Q: The target is a bacterial DUF4242 domain-containing protein, and the binder is a nanobody of 118 residues. What are the two starting sequences?

Target: MPRYLIERTFPDGLNLPMNDIGATALGGIIMRNAEKGVTWVQSFVSPDKSKSFCIYDSPSPEAIRSTAQKNSLPVDKITEVRVLDPYFYR

Starting binder: QVQLVESGGGLVQPGGSLRLSCVDSRSLSDSIMANWYRQAPGKERELVAALFPDGDTNYADSVKGRFTISRDNAKNTVYLQMRDLKPEDTAVYYCNLFNMSSLRDGPWGQGTQVTVSS

Folding the sequences together gives this model.
Amino acid sequence: MPRYLIERTFPDGLNLPMNDIGATALGGIIMRNAEKGVTWVQSFVSPDKSKSFCIYDSPSPEAIRSTAQKNSLPVDKITEVRVLDPYFYR
Amino acid sequence: QVQLVESGGGLVQPGGSLRLSCVDSRSLSDSIMANWYRQAPGKERELVAALFPDGDTNYADSVKGRFTISRDNAKNTVYLQMRDLKPEDTAVYYCNLFNMSSLRDGPWGQGTQVTVSS
Repeated sequence: MPRYLIERTFPDGLNLPMNDIGATALGGIIMRNAEKGVTWVQSFVSPDKSKSFCIYDSPSPEAIRSTAQKNSLPVDKITEVRVLDPYFYR
Repeated sequence: QVQLVESGGGLVQPGGSLRLSCVDSRSLSDSIMANWYRQAPGKERELVAALFPDGDTNYADSVKGRFTISRDNAKNTVYLQMRDLKPEDTAVYYCNLFNMSSLRDGPWGQGTQVTVSS
């Protein structure tokens, strides 16, 4: 499964609450992603919360754009990536 | 601070119907997930219904088939149509708006009491 880095900008700052509301929103996102074979792996958020860097496994960048549109999530850039892990060299 | 106003609660007999309304002083955008929560005395708040921007819905198992969430963007109003009400539906019902495009929690209302008793 190809892996992608997705960059997103949140002008007002990302603030996903650690409660049942945040869980409902994330659950909806995950379910919509799964419909297109898109799997969320991990996300990184800038300290000012204005940007996110999301790692997804997906059959294509088009699937990622389709699910992002359905989830109302912004997409700045999608880049296919490979894993480079220092444990591979030990 | 933005205020949400819930209304439409009241006392109703088992099997009855109520429609709750939630009015936002601002426009509802295409990125808003609308939610209804409820809290009974001595219990934790629970999600009752969610309406995602694309029209998909999520309901608590206890209300599926009896409750319907909807919205009218022209009136900046979110609705919860409740049918076949049961005593266990007795609670304070809260409206909440969540911005999906920013993943930010939005305003909460003050709640409206629904009491179902014979």

How does this first design sit on the target?

A: A caution first: nothing here has been measured at the bench, and every structure and every effect on binding is a computed prediction. Binder numbers simply run along the chain shown. In the model, the nanobody covers the target's helical residues D20 to R32 and the loops on either side. From CDR1, M33 rests on target T24 and A25. From CDR2, F52 lies against T24, G28 and R32, while D54 and D56 both form salt bridges with R32. CDR3 supplies F98 against L16, P17, I21 and A25, M100 against A25 and I29, L103 among L14, L16 and L73, and R104, whose side chain hydrogen-bonds to the backbone of D12 and G13. Framework residues help too: R45 pairs with D20, and Y37, L47 and W108 add contacts along the helix. This design is the first reference.

Q: Trial 1 is D56E, in CDR2. D56 forms a salt bridge with the target's R32. Would D56E strengthen how the binder grips the target?

A: No, predicted binding stays roughly where it was, and the starting design remains the reference. E56 still lies against R32, though the salt bridge is no longer seen, and binder S101 picks up a contact with target S72. Both side chains are acidic, which probably explains the small effect.

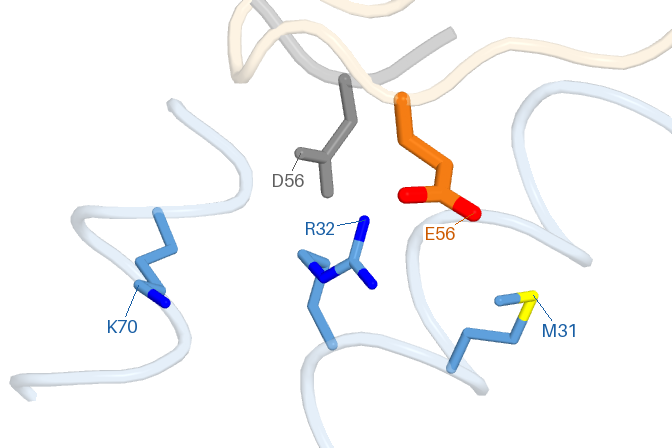
Close-up of binder change D56E near target M31, R32 and K70, with the old side chain gray, the new one orange and the target's residues blue. Throughout, dashed lines are the polar contacts of just the one model drawn; the text counts only contacts that most of the models share.

Q: Trial 2 is S102A, in CDR3. S102 makes only light contact with target F10, G13, L14 and N15. Would S102A be a gain or a loss for binding to the target?

A: A gain, by prediction, and this design becomes the reference. A102 touches the same four residues just as lightly. Its neighbors shift: L103 now reaches F10 and trades its backbone hydrogen bond with L16 for one with N15, R104 meets L14, and D105 meets I21. Losing a polar hydroxyl close to F10 and L14 may be what helps.

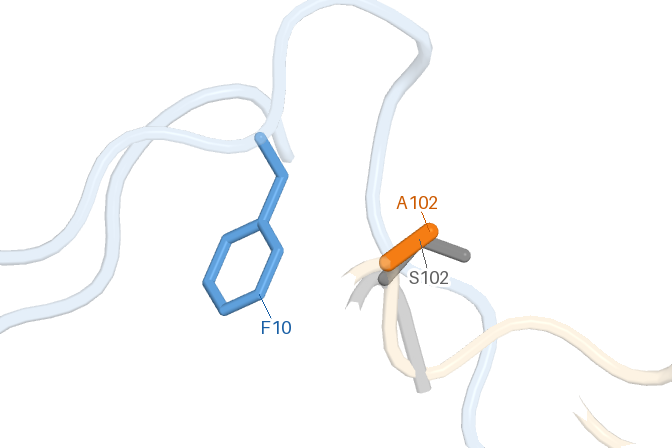
Close-up of binder change S102A beside target F10.

Q: Trial 3 is D56E/A102F. In the reference, D56 pairs with R32 but also sits close to the target's E35, which carries the same charge. A102 lightly touches F10, G13, L14 and N15. I only have budget for variants that improve binding. Does D56E/A102F qualify?

A: It doesn't; predicted binding goes down by a large margin, and the S102A design stays the reference. The model can't place this variant on the target with confidence, so there are no new contacts to read. D56E alone was neutral on the starting design, so suspicion falls on F102, whose large ring may be too bulky there.

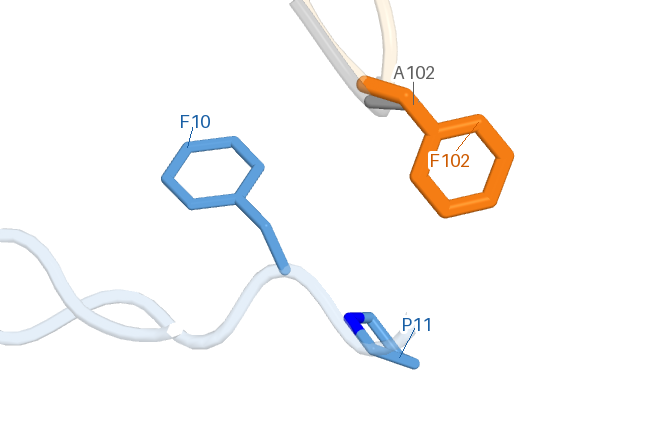
Close-up of binder change A102F near target F10 and P11.

Q: Trial 4 is F52R/D54Y/N96L/S101A. In CDR2, F52 lies against G28 and R32, and D54 forms a salt bridge with R32. In CDR3, N96 grazes I21, and S101 grazes F10, S72 and P74. Would this set strengthen how the binder grips the target?

A: No, it is predicted to weaken the grip severely, so the reference is unchanged. No trustworthy placement comes out of the model. The four changes can't be separated, but R52 brings a positive charge near the target's positive R32 just as D54Y removes a negative one, a likely source of trouble.

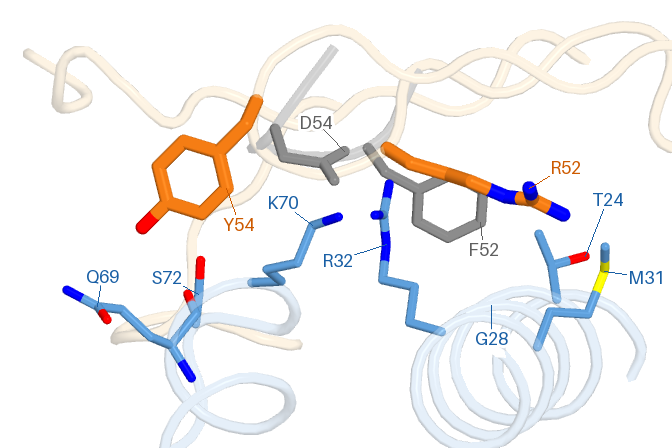
Close-up of binder changes F52R and D54Y, laid onto the earlier design's pose, near target T24, G28, M31, R32, Q69, K70 and S72.

Q: Trial 5 is F98I, in CDR3. F98 fills a spot among target L16, P17, I21 and A25. Would F98I be a gain or a loss for binding to the target?

A: A loss, by prediction, though not among the largest; the reference holds. I98 keeps only I21. L103 regains its backbone hydrogen bond with L16, but R104 loses L14 and D105 loses I21. Isoleucine is still oily, yet it is smaller than phenylalanine and has no ring, so it probably covers less of this surface.

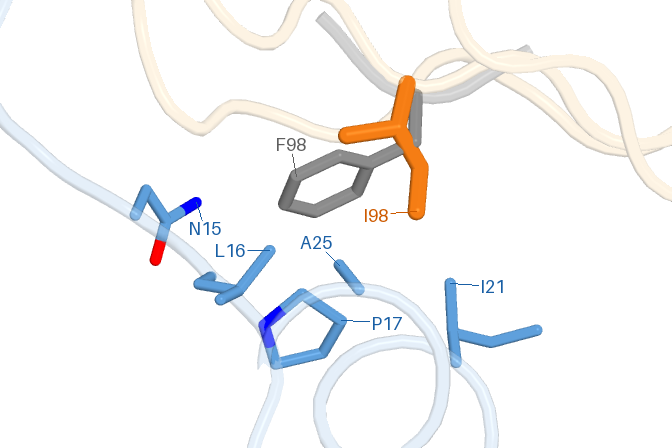
Close-up of binder change F98I near target N15, L16, P17, I21 and A25.

Q: Trial 6 is S31D/F52Y/D54Q/L103F. S31, in CDR1, grazes S72. F52 lies against G28 and R32, and D54 pairs with R32. L103 sits against F10 and L73, with a backbone hydrogen bond to N15. I only have budget for variants that improve binding. Does this set qualify?

A: It doesn't; predicted binding drops sharply, and the reference is kept. The variant has no reliable modelled position on the target. With four changes at once, blame can't be assigned, but D54Q does give up the negative charge that answers R32, which probably hurts.

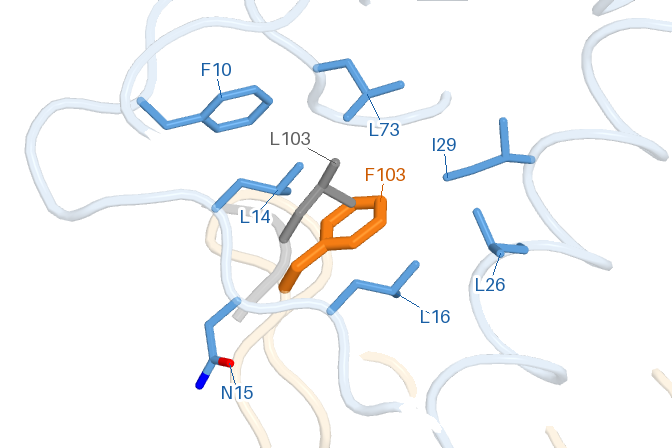
Close-up of binder change L103F near target F10, L14, N15, L16, L26, I29 and L73.

Q: Trial 7 is F52L/P53Q/D54V/A102W. F52 and D54 have the contacts just described, P53 grazes S72, and A102 lightly touches F10, G13, L14 and N15. Would this set strengthen how the binder grips the target?

A: No, the prediction is a much weaker grip, and the reference stays. Again the model finds no dependable placement. The changes can't be told apart. One plausible cost is D54V, which puts an uncharged, oily side chain where an acid had paired with R32.

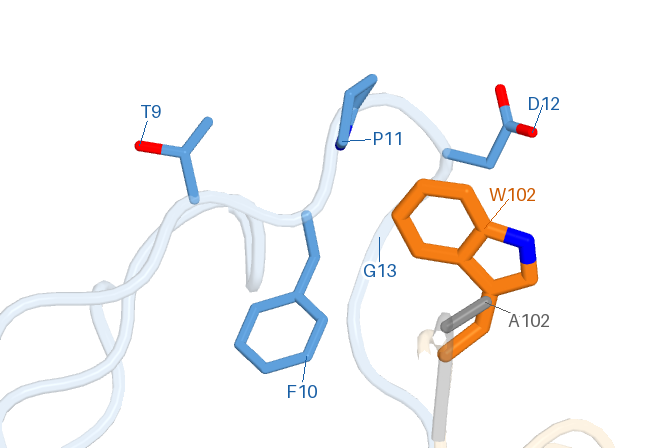
Close-up of binder change A102W near target T9, F10, P11, D12 and G13.

Q: Trial 8 is F52S/D56S, both in CDR2. F52 lies against G28 and R32; D56 pairs with R32 and sits near E35. Would F52S/D56S be a gain or a loss for binding to the target?

A: A loss, and a large one by prediction; the reference is unchanged. The changed binder can't be positioned confidently. Two small, neutral serines replace a broad ring and a negative charge, so both the oily contact and the charge pairing are probably missed, in proportions this trial can't reveal.

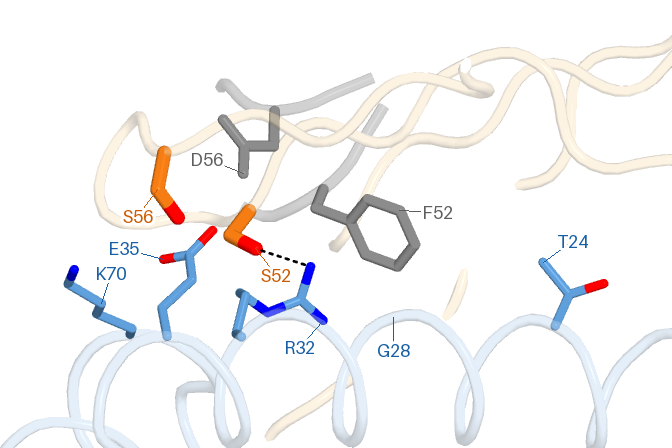
Close-up of binder changes F52S and D56S near target T24, G28, R32, E35 and K70.

Q: Trial 9 is F98L. As before, F98 touches L16, P17, I21 and A25. I only have budget for variants that improve binding. Does F98L qualify?

A: It doesn't; predicted binding goes down, plainly rather than drastically, and the reference holds. L98 keeps P17 and I21 but loses L16 and A25. Binder N35 and N96 move onto I21, and L103 regains its backbone bond with L16, while D105 loses I21. As with isoleucine, the likely shortfall is the missing bulk of the ring.

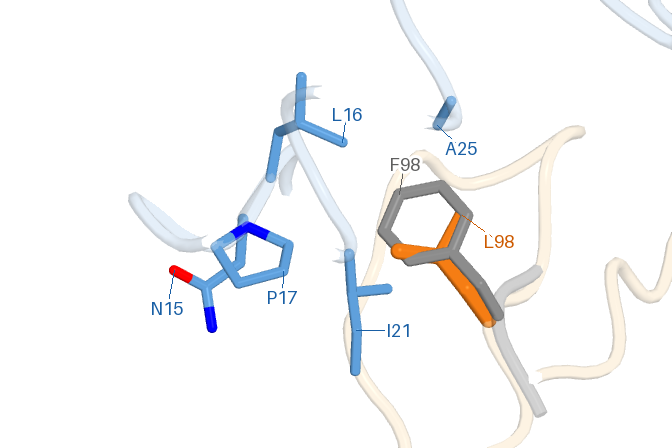
Close-up of binder change F98L near target N15, L16, P17, I21 and A25.

Q: Trial 10 is F52H/D56Q. F52 still lies against G28 and R32, and D56 still pairs with R32 near E35. Would F52H/D56Q strengthen how the binder grips the target?

A: No, it is predicted to weaken the grip greatly, and the reference stays. No pose can be relied on. Histidine has a ring, but a smaller and more polar one than phenylalanine's, and glutamine lacks aspartate's charge. Either may contribute; the pair can't be split.

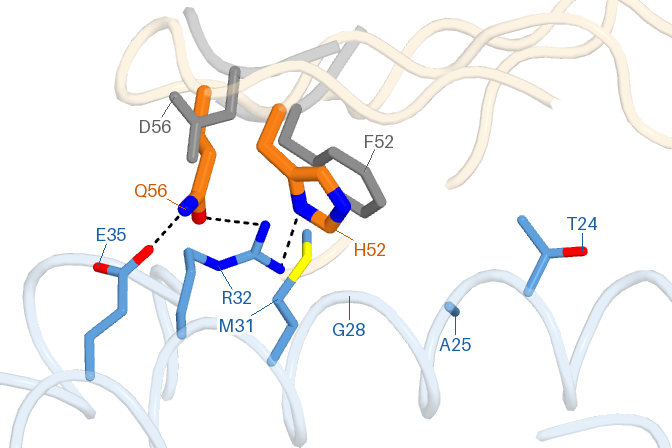
Close-up of binder changes F52H and D56Q near target T24, A25, G28, M31, R32 and E35.

Q: Trial 11 is D30T/L103Y. D30, in CDR1, grazes S72. L103 sits against F10 and L73 and hydrogen-bonds through its backbone to N15. Would D30T/L103Y be a gain or a loss for binding to the target?

A: A loss, again large by prediction, so the reference is kept. The modelled complex is too uncertain to give contacts. Tyrosine is bulkier and more polar than leucine, which may suit the oily surroundings of L103 poorly, though D30T changed alongside it.

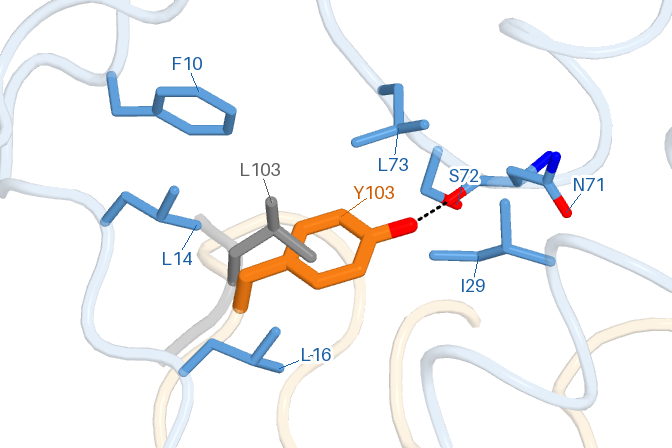
Close-up of binder change L103Y near target F10, L14, L16, I29, N71, S72 and L73.

Q: Trial 12 is D56E/N96H. D56 pairs with R32 near E35, and N96, in CDR3, grazes I21. I only have budget for variants that improve binding. Does D56E/N96H qualify?

A: It qualifies; predicted binding goes up, and this design becomes the reference. H96 now rests firmly on I21, and E56 lies against R32 without the salt bridge. D54 gains K70, while Y37 loses D20 and D105 loses its closer contact with I21. Since D56E alone was flat on the starting design, the larger H96 ring is the likelier source of the gain, though N96H was not tried alone.

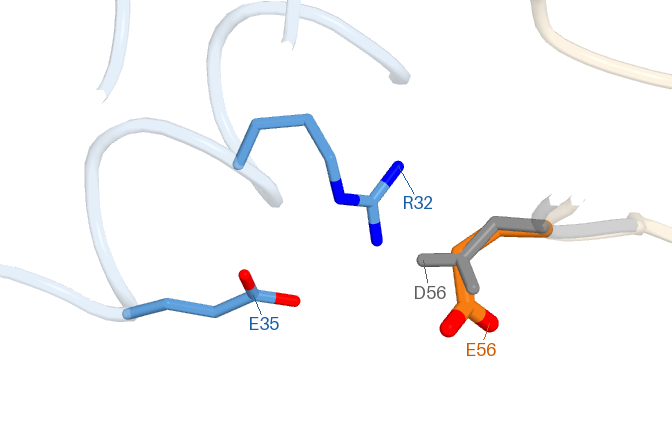
Close-up of binder change D56E near target R32 and E35.

Q: Trial 13 is H96K/D105Q, both in CDR3. H96 rests on I21, and D105 lightly touches N15, P17 and I21. Would H96K/D105Q strengthen how the binder grips the target?

A: No, the predicted grip is far weaker, and the reference stays. Here the contacts can be read: K96 still meets I21, Q105 settles on P17, and Y37 gains D20 plus a hydrogen bond to the backbone of I21. But R45 loses its salt bridge with D20. That lost charge pairing may matter, yet the contacts don't fully explain so large a drop.

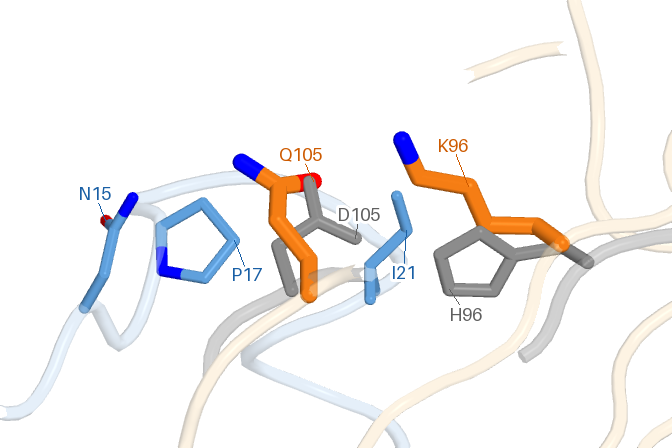
Close-up of binder changes H96K and D105Q near target N15, P17 and I21.

Q: Trial 14 is D30S/E56T/N58K/D105E. D30 grazes S72, E56 lies against R32, N58 has no steady target contact, and D105 lightly touches N15, P17 and I21. Would this set be a gain or a loss for binding to the target?

A: A gain, by prediction, and the new reference. T56 stays against R32 and adds a hydrogen bond to it. S30 and E105 keep the light contacts of the residues they replace, and K58 still has no steady partner. The new bond is the clearest visible benefit, but four changes came together and none can claim the credit.

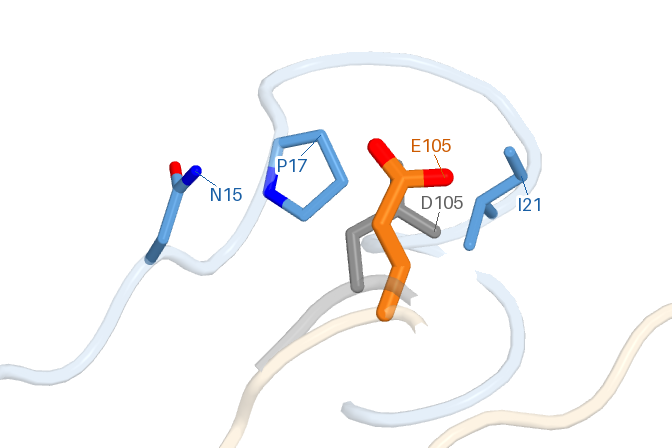
Close-up of binder change D105E near target N15, P17 and I21.

Q: Trial 15 is R104M, in CDR3. R104's side chain hydrogen-bonds to the backbone of D12 and G13 and also lies against L14 and N15. I only have budget for variants that improve binding. Does R104M qualify?

A: It doesn't; predicted binding falls steeply, and the reference holds. M104 touches only D12. Elsewhere, P53 loses S72 and D54 loses K70. Methionine's side chain is uncharged and can't replace arginine's hydrogen bonds, the probable reason for the drop.

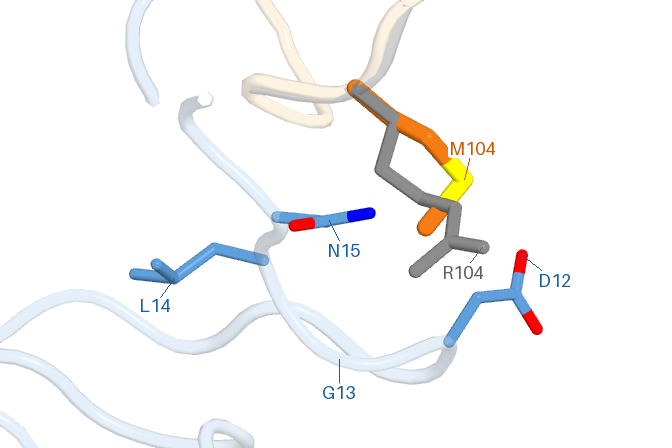
Close-up of binder change R104M near target D12, G13, L14 and N15.

Q: Trial 16 is N35H/A50T/F52H/R104Q. N35 and A50 each graze T24, F52 lies against T24 and G28, and R104 has the contacts just described. Would this set strengthen how the binder grips the target?

A: No, a far weaker grip is predicted, and the reference is unchanged. The model offers no placement worth reading. Glutamine is shorter than arginine and uncharged, so R104Q may be part of the problem, but the set can't be untangled.

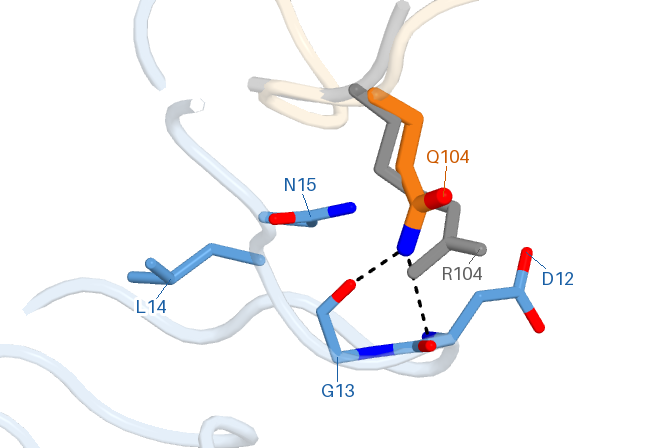
Close-up of binder change R104Q near target D12, G13, L14 and N15.

Q: Which design finishes as the best?

A: The one from trial 14, predicted to bind far better than the starting design. It carries D30S, D56T, N58K, N96H, S102A and D105E relative to the start.

Best design: QVQLVESGGGLVQPGGSLRLSCVDSRSLSSSIMANWYRQAPGKERELVAALFPDGTTKYADSVKGRFTISRDNAKNTVYLQMRDLKPEDTAVYYCHLFNMSALREGPWGQGTQVTVSS

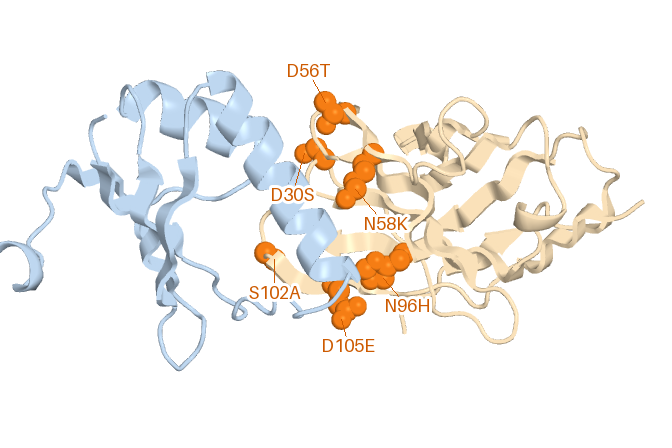
The whole final complex, with the target pale blue, the binder pale orange and the side chains that differ from the start as orange spheres.

Q: What does this target want from a binder?

A: The predictions favor a large aromatic at 98, set against the target's L16, I21 and A25: isoleucine and leucine each lost ground there on their own. They favor arginine at 104, reaching the backbone of D12 and G13; methionine alone was costly, and glutamine failed in company. At 102 they favor something small: alanine beat serine, while phenylalanine and tryptophan appeared only in failing sets.

Other lessons are less certain. Phenylalanine at 52, against T24 and G28, looks worth keeping, since every set that replaced it did far worse, but it was never changed alone. The same holds for leucine at 103, near F10, L14 and L73, and for the acid at 54, facing R32 and K70. Position 56, also facing R32, is more tolerant: glutamate was neutral alone, and threonine sits in the best design. Histidine at 96 looks favorable against I21, while lysine there failed alongside D105Q. At 105, glutamate is at least compatible with the best design.

So the predictions favor keeping the ring at 98 and the arginine at 104, avoiding bulk at 102, and being wary of giving up the oily side chains at 52 and 103 or the negative charge at 54.